Student: The target is a CoA-binding domain-containing protein from Bacillota.

Its sequence, possibly a single domain, is: MTIKDALAEKVWAVIGATHKTDKFGYKIYKCLKEHGYEVYPVNPNVESIDGDTCYPSLSALPVVPSVVDFVVPEAAGLAAIDECKQLGIKMIWLQPGADKPAVLAKAQEVGLDYIQDCVLVQLP

The starting minibinder is: SEEEEEEEEEEEFEREFMRELFRRMAKLYKKRLFGDEELTEEEEEEFIEEFRKIFKEKYGYDVEEEQ

Computed backbone of the complex, before any changes:
Amino acid sequence: MTIKDALAEKVWAVIGATHKTDKFGYKIYKCLKEHGYEVYPVNPNVESIDGDTCYPSLSALPVVPSVVDFVVPEAAGLAAIDECKQLGIKMIWLQPGADKPAVLAKAQEVGLDYIQDCVLVQLP
Amino acid sequence: SEEEEEEEEEEEFEREFMRELFRRMAKLYKKRLFGDEELTEEEEEEFIEEFRKIFKEKYGYDVEEEQ
């Protein structure tokens, strides 16, 4: 799976999206939305982002996303990998700092395709 | 407290993200400007200094101020 393959997918979720406009979870969420993707924000501590409903988990989403973008520390990332596998997610996108060795090893162990890159670099 | 620990984790993640973004963007800009040319130590320092200004303007963050 390549960066081009992931960017060709329409439906994304962002784990770690937030309403705090100075955080990368916000910047990444808005970047994807502004580039025409169908993006679902996921954060158990956030109700909404710029008027869009924010969901507490991947399981609560109204659709199954094709790509799940990880903007979270290691512990949350490890938990989210289990959810991705359970839901049959195609691939995951690990942002800078979310791609710790343990997260990579777990993604490989459960058979998830993953990308280590930054959406802000790829979608200027 | 638990709240303080969560805030520290979030701030640490943001700092790590920023440092990695800086490193990746610098590498791309350097390759676009110089291709595979080897730069002297002085040229490297000049490039990094100029890129730091560009990065701060774009993302509002000065990598040097973390120290």

Tutor: Every structure and binding outcome here is predicted by modeling, and none is measured.

Student: The first round makes E14->Y in the binder. What happens?

Tutor: E14, in the binder's first helix, lies against target K23 and F24 and hydrogen-bonds to the F24 backbone. The mutation is computed to be unfavorable, so the starting design remains the baseline, our best so far. The variant has no reliable placement, perhaps because tyrosine cannot reproduce the carboxylate's hydrogen bond.

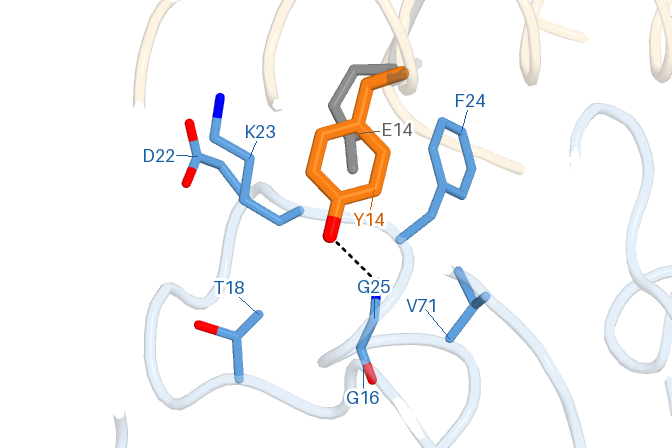
E14->Y near target K23, F24 and G25, with the old side chain gray, the new one orange and target residues blue. Each close-up shows one of several predicted models, with close polar atoms joined by dashes; the discussion ignores those that don't recur across predictions.

Student: What about T40->S?

Tutor: T40 sits in a binder loop and makes no lasting contact with the target. Serine is favored by the calculation and joins the baseline. It makes no steady contact either, so the contacts don't explain the gain.

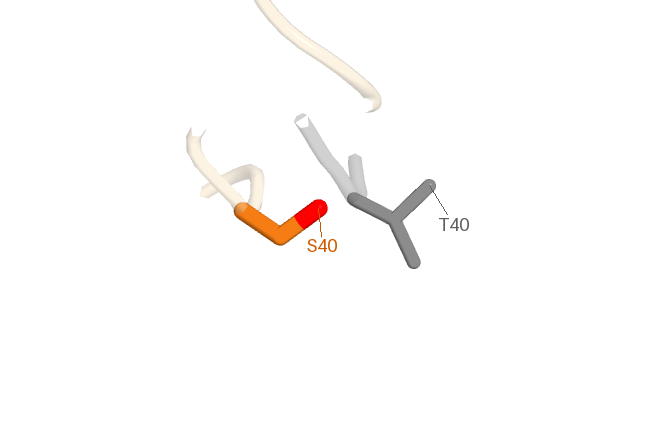
T40->S, with no target residue near enough to draw.

Student: How does E14->F fare on that baseline?

Tutor: Here E14 touches target K23 and still bonds to the F24 backbone. Phenylalanine is far inferior by the score, and no dependable pose emerges. Its ring has no oxygen to accept a hydrogen bond, which likely matters.

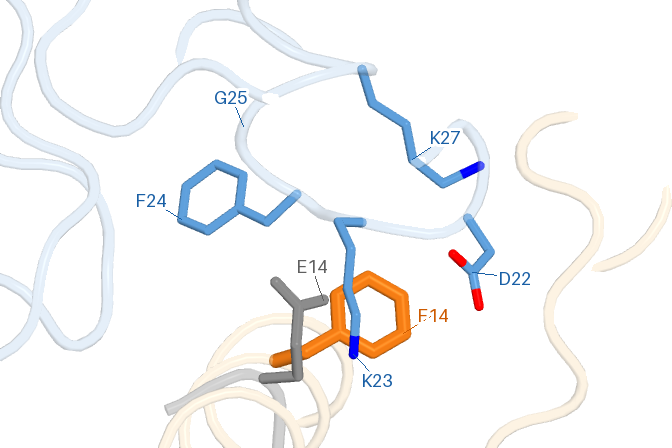
E14->F beside target D22, K23 and F24.

Student: And E14->F together with F17->L?

Tutor: Along with E14's contacts, this alters F17, which nestles among target F24, I28, V71, Q95, P96 and C118. The pair is strongly disfavored by the calculation, and its position on the target is uncertain. Leucine may underfill that largely nonpolar site, but E14->F is already very costly alone, so leucine's share is unknown.

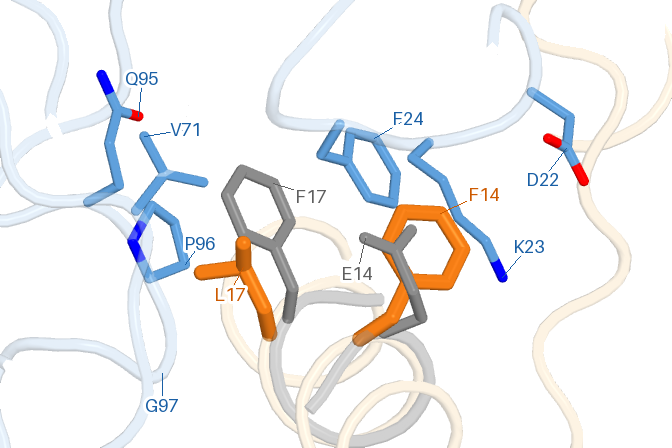
E14->F and F17->L, overlaid on the earlier pose, near target K23, F24, V71 and P96.

Student: What does F13->W do?

Tutor: F13, also in the first helix, rests against target V71, V72, P73, G97 and A98. Tryptophan is computed to be highly unfavorable. The model finds no convincing arrangement, possibly because the double ring is too large for the space between these loops.

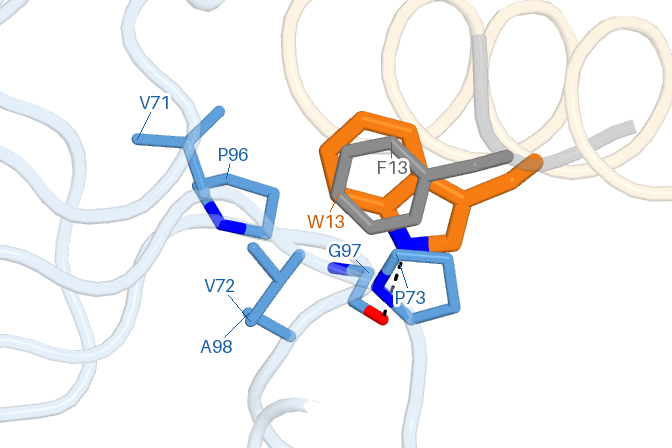
F13->W among target V71, P73, G97 and A98.

Student: And F13->L?

Tutor: It replaces the same ring between the same target loops, and it is far inferior by the score, again without a trustworthy pose. Leucine is nonpolar but smaller and branched, which suggests that the site needs phenylalanine's flat shape as well as its hydrophobicity.

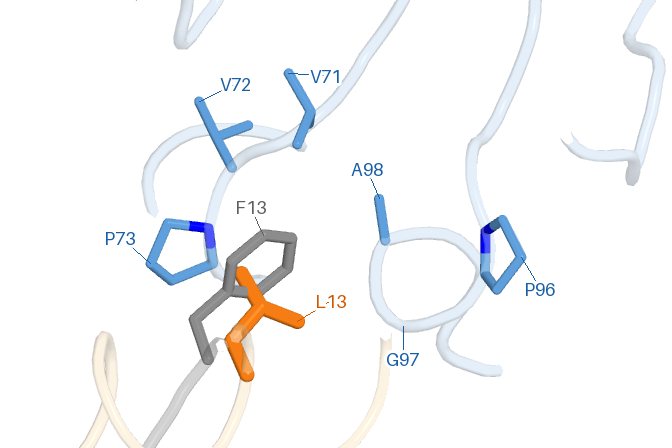
F13->L near target V71, V72, P73 and G97.

Student: Suppose F13->Y comes with E14->L.

Tutor: That changes both the ring by target P73 and the carboxylate at the target F24 backbone. The combination is heavily disfavored by the calculation and cannot be placed reliably. Tyrosine might bury a hydroxyl without a partner, and leucine cannot supply the hydrogen bond, but this round doesn't separate the effects.

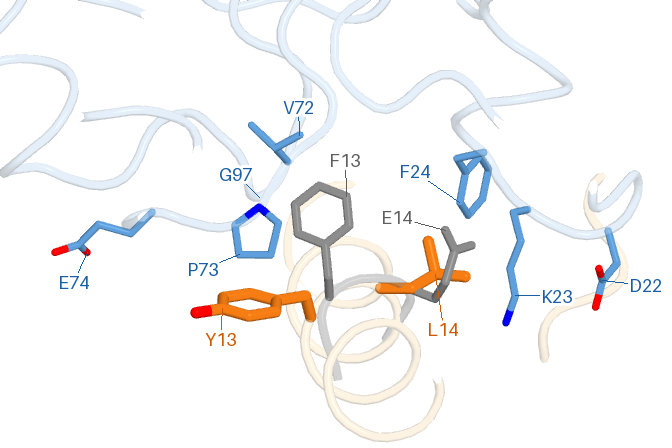
F13->Y and E14->L, overlaid on the earlier pose, near target K23, F24, P73 and G97.

Student: Then what does E14->L do alone?

Tutor: With F13 intact, only the residue meeting target K23 and the F24 backbone changes. This is computed to be very unfavorable, with no settled pose. Nonpolar bulk apparently cannot replace the polar contact. It also means the previous round tells us little about tyrosine itself.

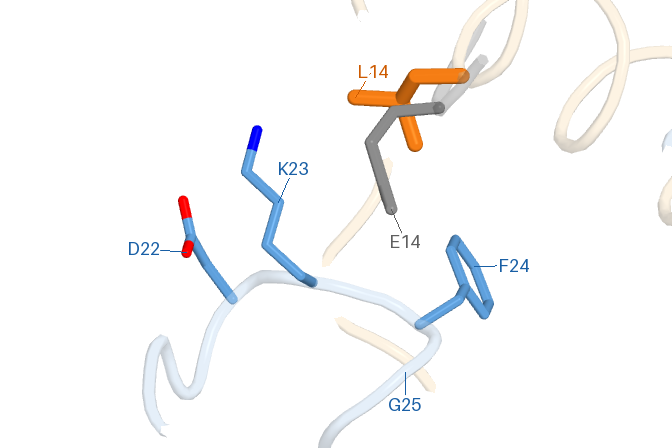
E14->L beside target K23, F24 and G25.

Student: How about F17->W with E20->F?

Tutor: Binder F17 occupies the site around target F24, I28 and C118, while E20, a helical turn along, leans on target P96. The variant is much inferior by the score, and its placement is unresolved. Two larger side chains may crowd the interface, though neither can be blamed individually.

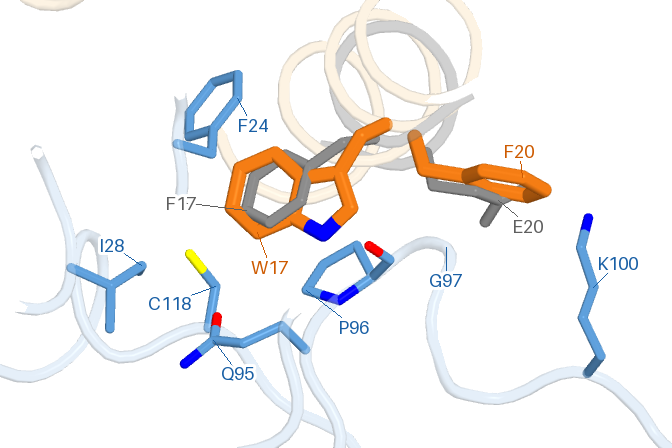
F17->W and E20->F near target F24, I28, P96 and K100.

Student: What happens with E20->R?

Tutor: The glutamate's only partner is target P96. Arginine is superior by the score and enters the baseline alongside S40. It keeps the P96 contact and adds a salt bridge to target D99, so a positive charge probably suits this spot better.

Elsewhere, binder E9 now touches target P73, binder F17 trades target V71 for L120, and binder E16 comes near the like-charged target D99. Binder E10 loses its salt bridge to target K20, and binder L21 leaves target C118.

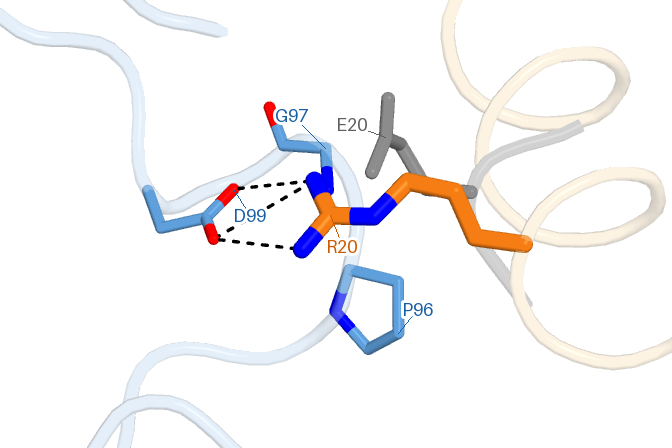
E20->R beside target P96, G97 and D99.

Student: And E14->A on this baseline?

Tutor: E14 lies against target K23 and F24, with its backbone hydrogen bond in place. Alanine is strongly disfavored by the calculation. It only grazes F24, and binder Y61 loses its contacts with target D22 and F24. Since a small side chain fares poorly just as bulky ones do, the missing hydrogen bond is a likelier common cause than crowding.

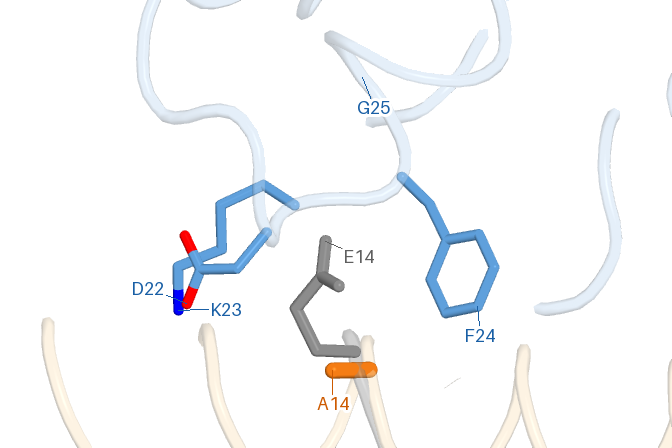
E14->A near target D22, K23 and F24.

Student: What about Y61->F?

Tutor: Y61, in a binder loop, touches target F24 and hydrogen-bonds to the backbone of target D22. The mutation is about neutral by the score, so the baseline keeps tyrosine. Phenylalanine retains the F24 contact without the bond, suggesting that the hydroxyl contributes little.

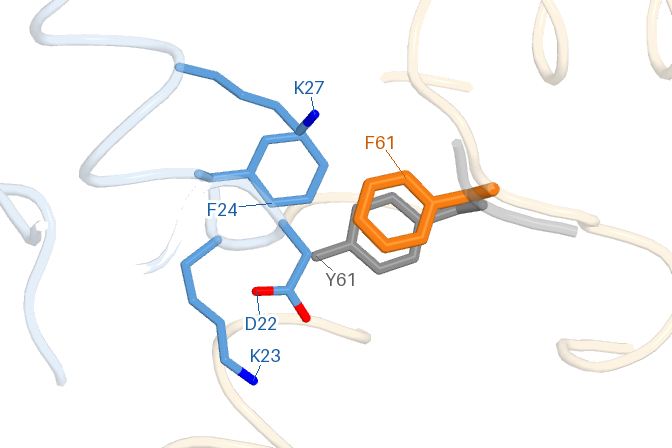
Y61->F beside target D22, F24 and K27.

Student: How do F13->M and E14->D fare together?

Tutor: F13 fits between the target loops carrying P73 and G97, and E14 reaches the target F24 backbone. The pair is computed to be highly unfavorable and yields no credible pose. Methionine lacks the flat ring, and aspartate keeps the charge with a shorter reach. Either or both could be responsible.

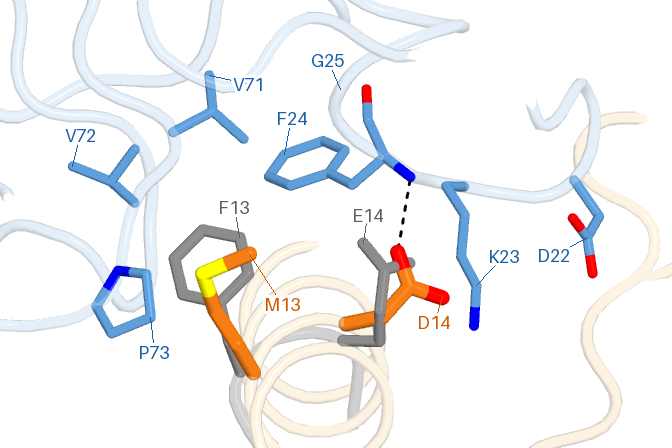
F13->M and E14->D near target K23, F24, V71 and P73.

Student: And E16->F with M25->N?

Tutor: Both are in the first helix. E16 touches target G97 and forms a salt bridge with K100, though close to D99, while M25 rests on target V121. This variant is far inferior by the score, with no clear placement. Losing the salt bridge, putting a polar group at a nonpolar contact, or both might explain it.

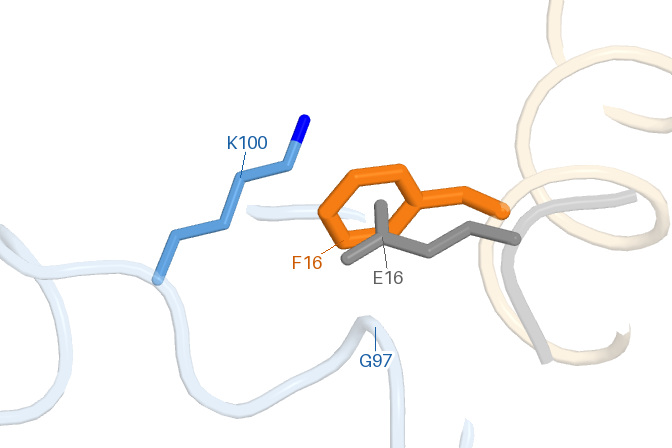
E16->F beside target G97 and K100.

Student: What does R20->Q do?

Tutor: Binder R20 contacts target P96 and pairs with D99. Glutamine is disfavored by the calculation, so arginine stays. Q20 still touches P96 but makes no salt bridge. Binder Y61 also loses its target D22 and F24 contacts, and binder E16 is no longer near D99. With both glutamate and glutamine behind arginine, the positive charge looks useful.

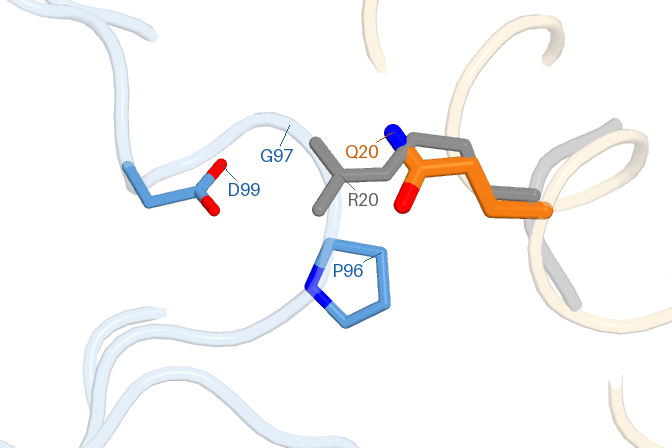
R20->Q near target P96, G97 and D99.

Student: What about the charge reversal R24->E?

Tutor: Binder R24, in the first helix, forms a salt bridge with target D117 and touches V121. The result is essentially unchanged by the score, and the baseline keeps arginine. Glutamate loses the bridge and merely brushes V121. This bridge seems dispensable, though the contacts don't show why.

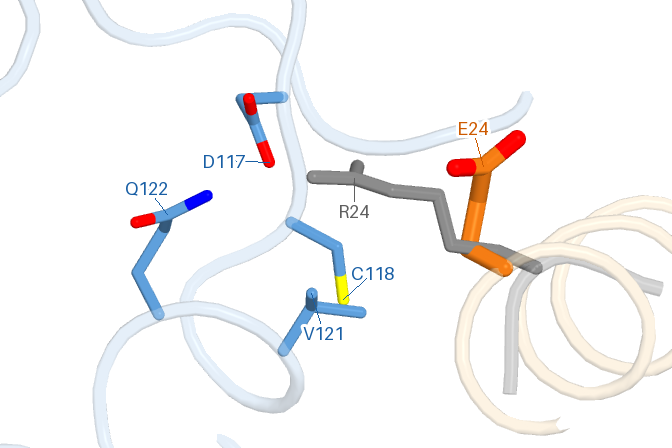
R24->E near target D117, C118 and V121.

Student: How about M18->A with Y61->V?

Tutor: Binder M18, in the first helix, and Y61 both lie against target F24, and Y61 also bonds to the target D22 backbone. The pair is computed to be favorable and becomes the baseline. A18 still contacts F24, while V61 only skims it. Smaller side chains may let the binder settle more easily around F24, but neither mutation is tested alone, so the credit cannot be assigned.

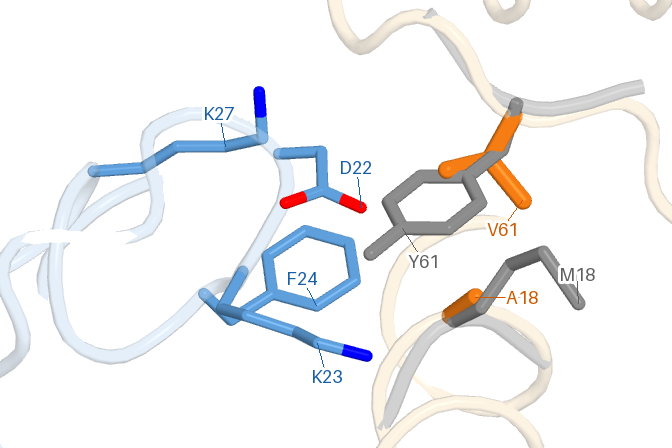
M18->A and Y61->V near target D22, K23, F24 and K27.

Student: Which design is best overall?

Tutor: The one carrying M18->A, E20->R, T40->S and Y61->V. It is far superior to the start by the score, and its interface is predicted with confidence.

Its sequence is: SEEEEEEEEEEEFEREFARRLFRRMAKLYKKRLFGDEELSEEEEEEFIEEFRKIFKEKYGVDVEEEQ

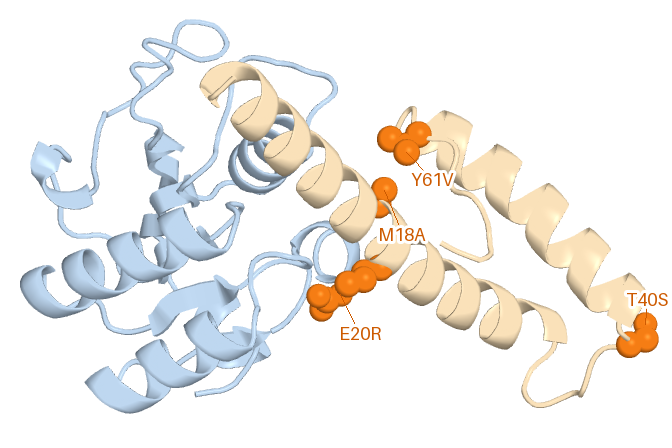
The whole final complex, with the target pale blue, the binder pale orange and side chains that differ from the start as orange spheres.

Student: So what does this target want from a binder?

Tutor: The predictions favor an interface carried mainly by the first helix. The clearest preferences are phenylalanine at binder position 13, between the target's V71 to P73 stretch and G97 and A98, and glutamate at 14, hydrogen-bonded to the target F24 backbone. Arginine is favored at 20, where it can pair with target D99.

Binder F17 in the nonpolar site by target I28 and C118, binder E16 by target K100, and binder M25 on target V121 look worth keeping, although the evidence comes only from paired mutations. Small nonpolar residues at binder positions 18 and 61 are favored together, while the salt bridge to target D117 and the hydrogen bond to target D22 appear optional.

The calculations argue against tryptophan or leucine at 13, aromatic or nonpolar replacements at 14, and giving up the positive charge at 20. No added aromatic bulk helps in these rounds, so the predictions favor matching shape and placing polar groups precisely.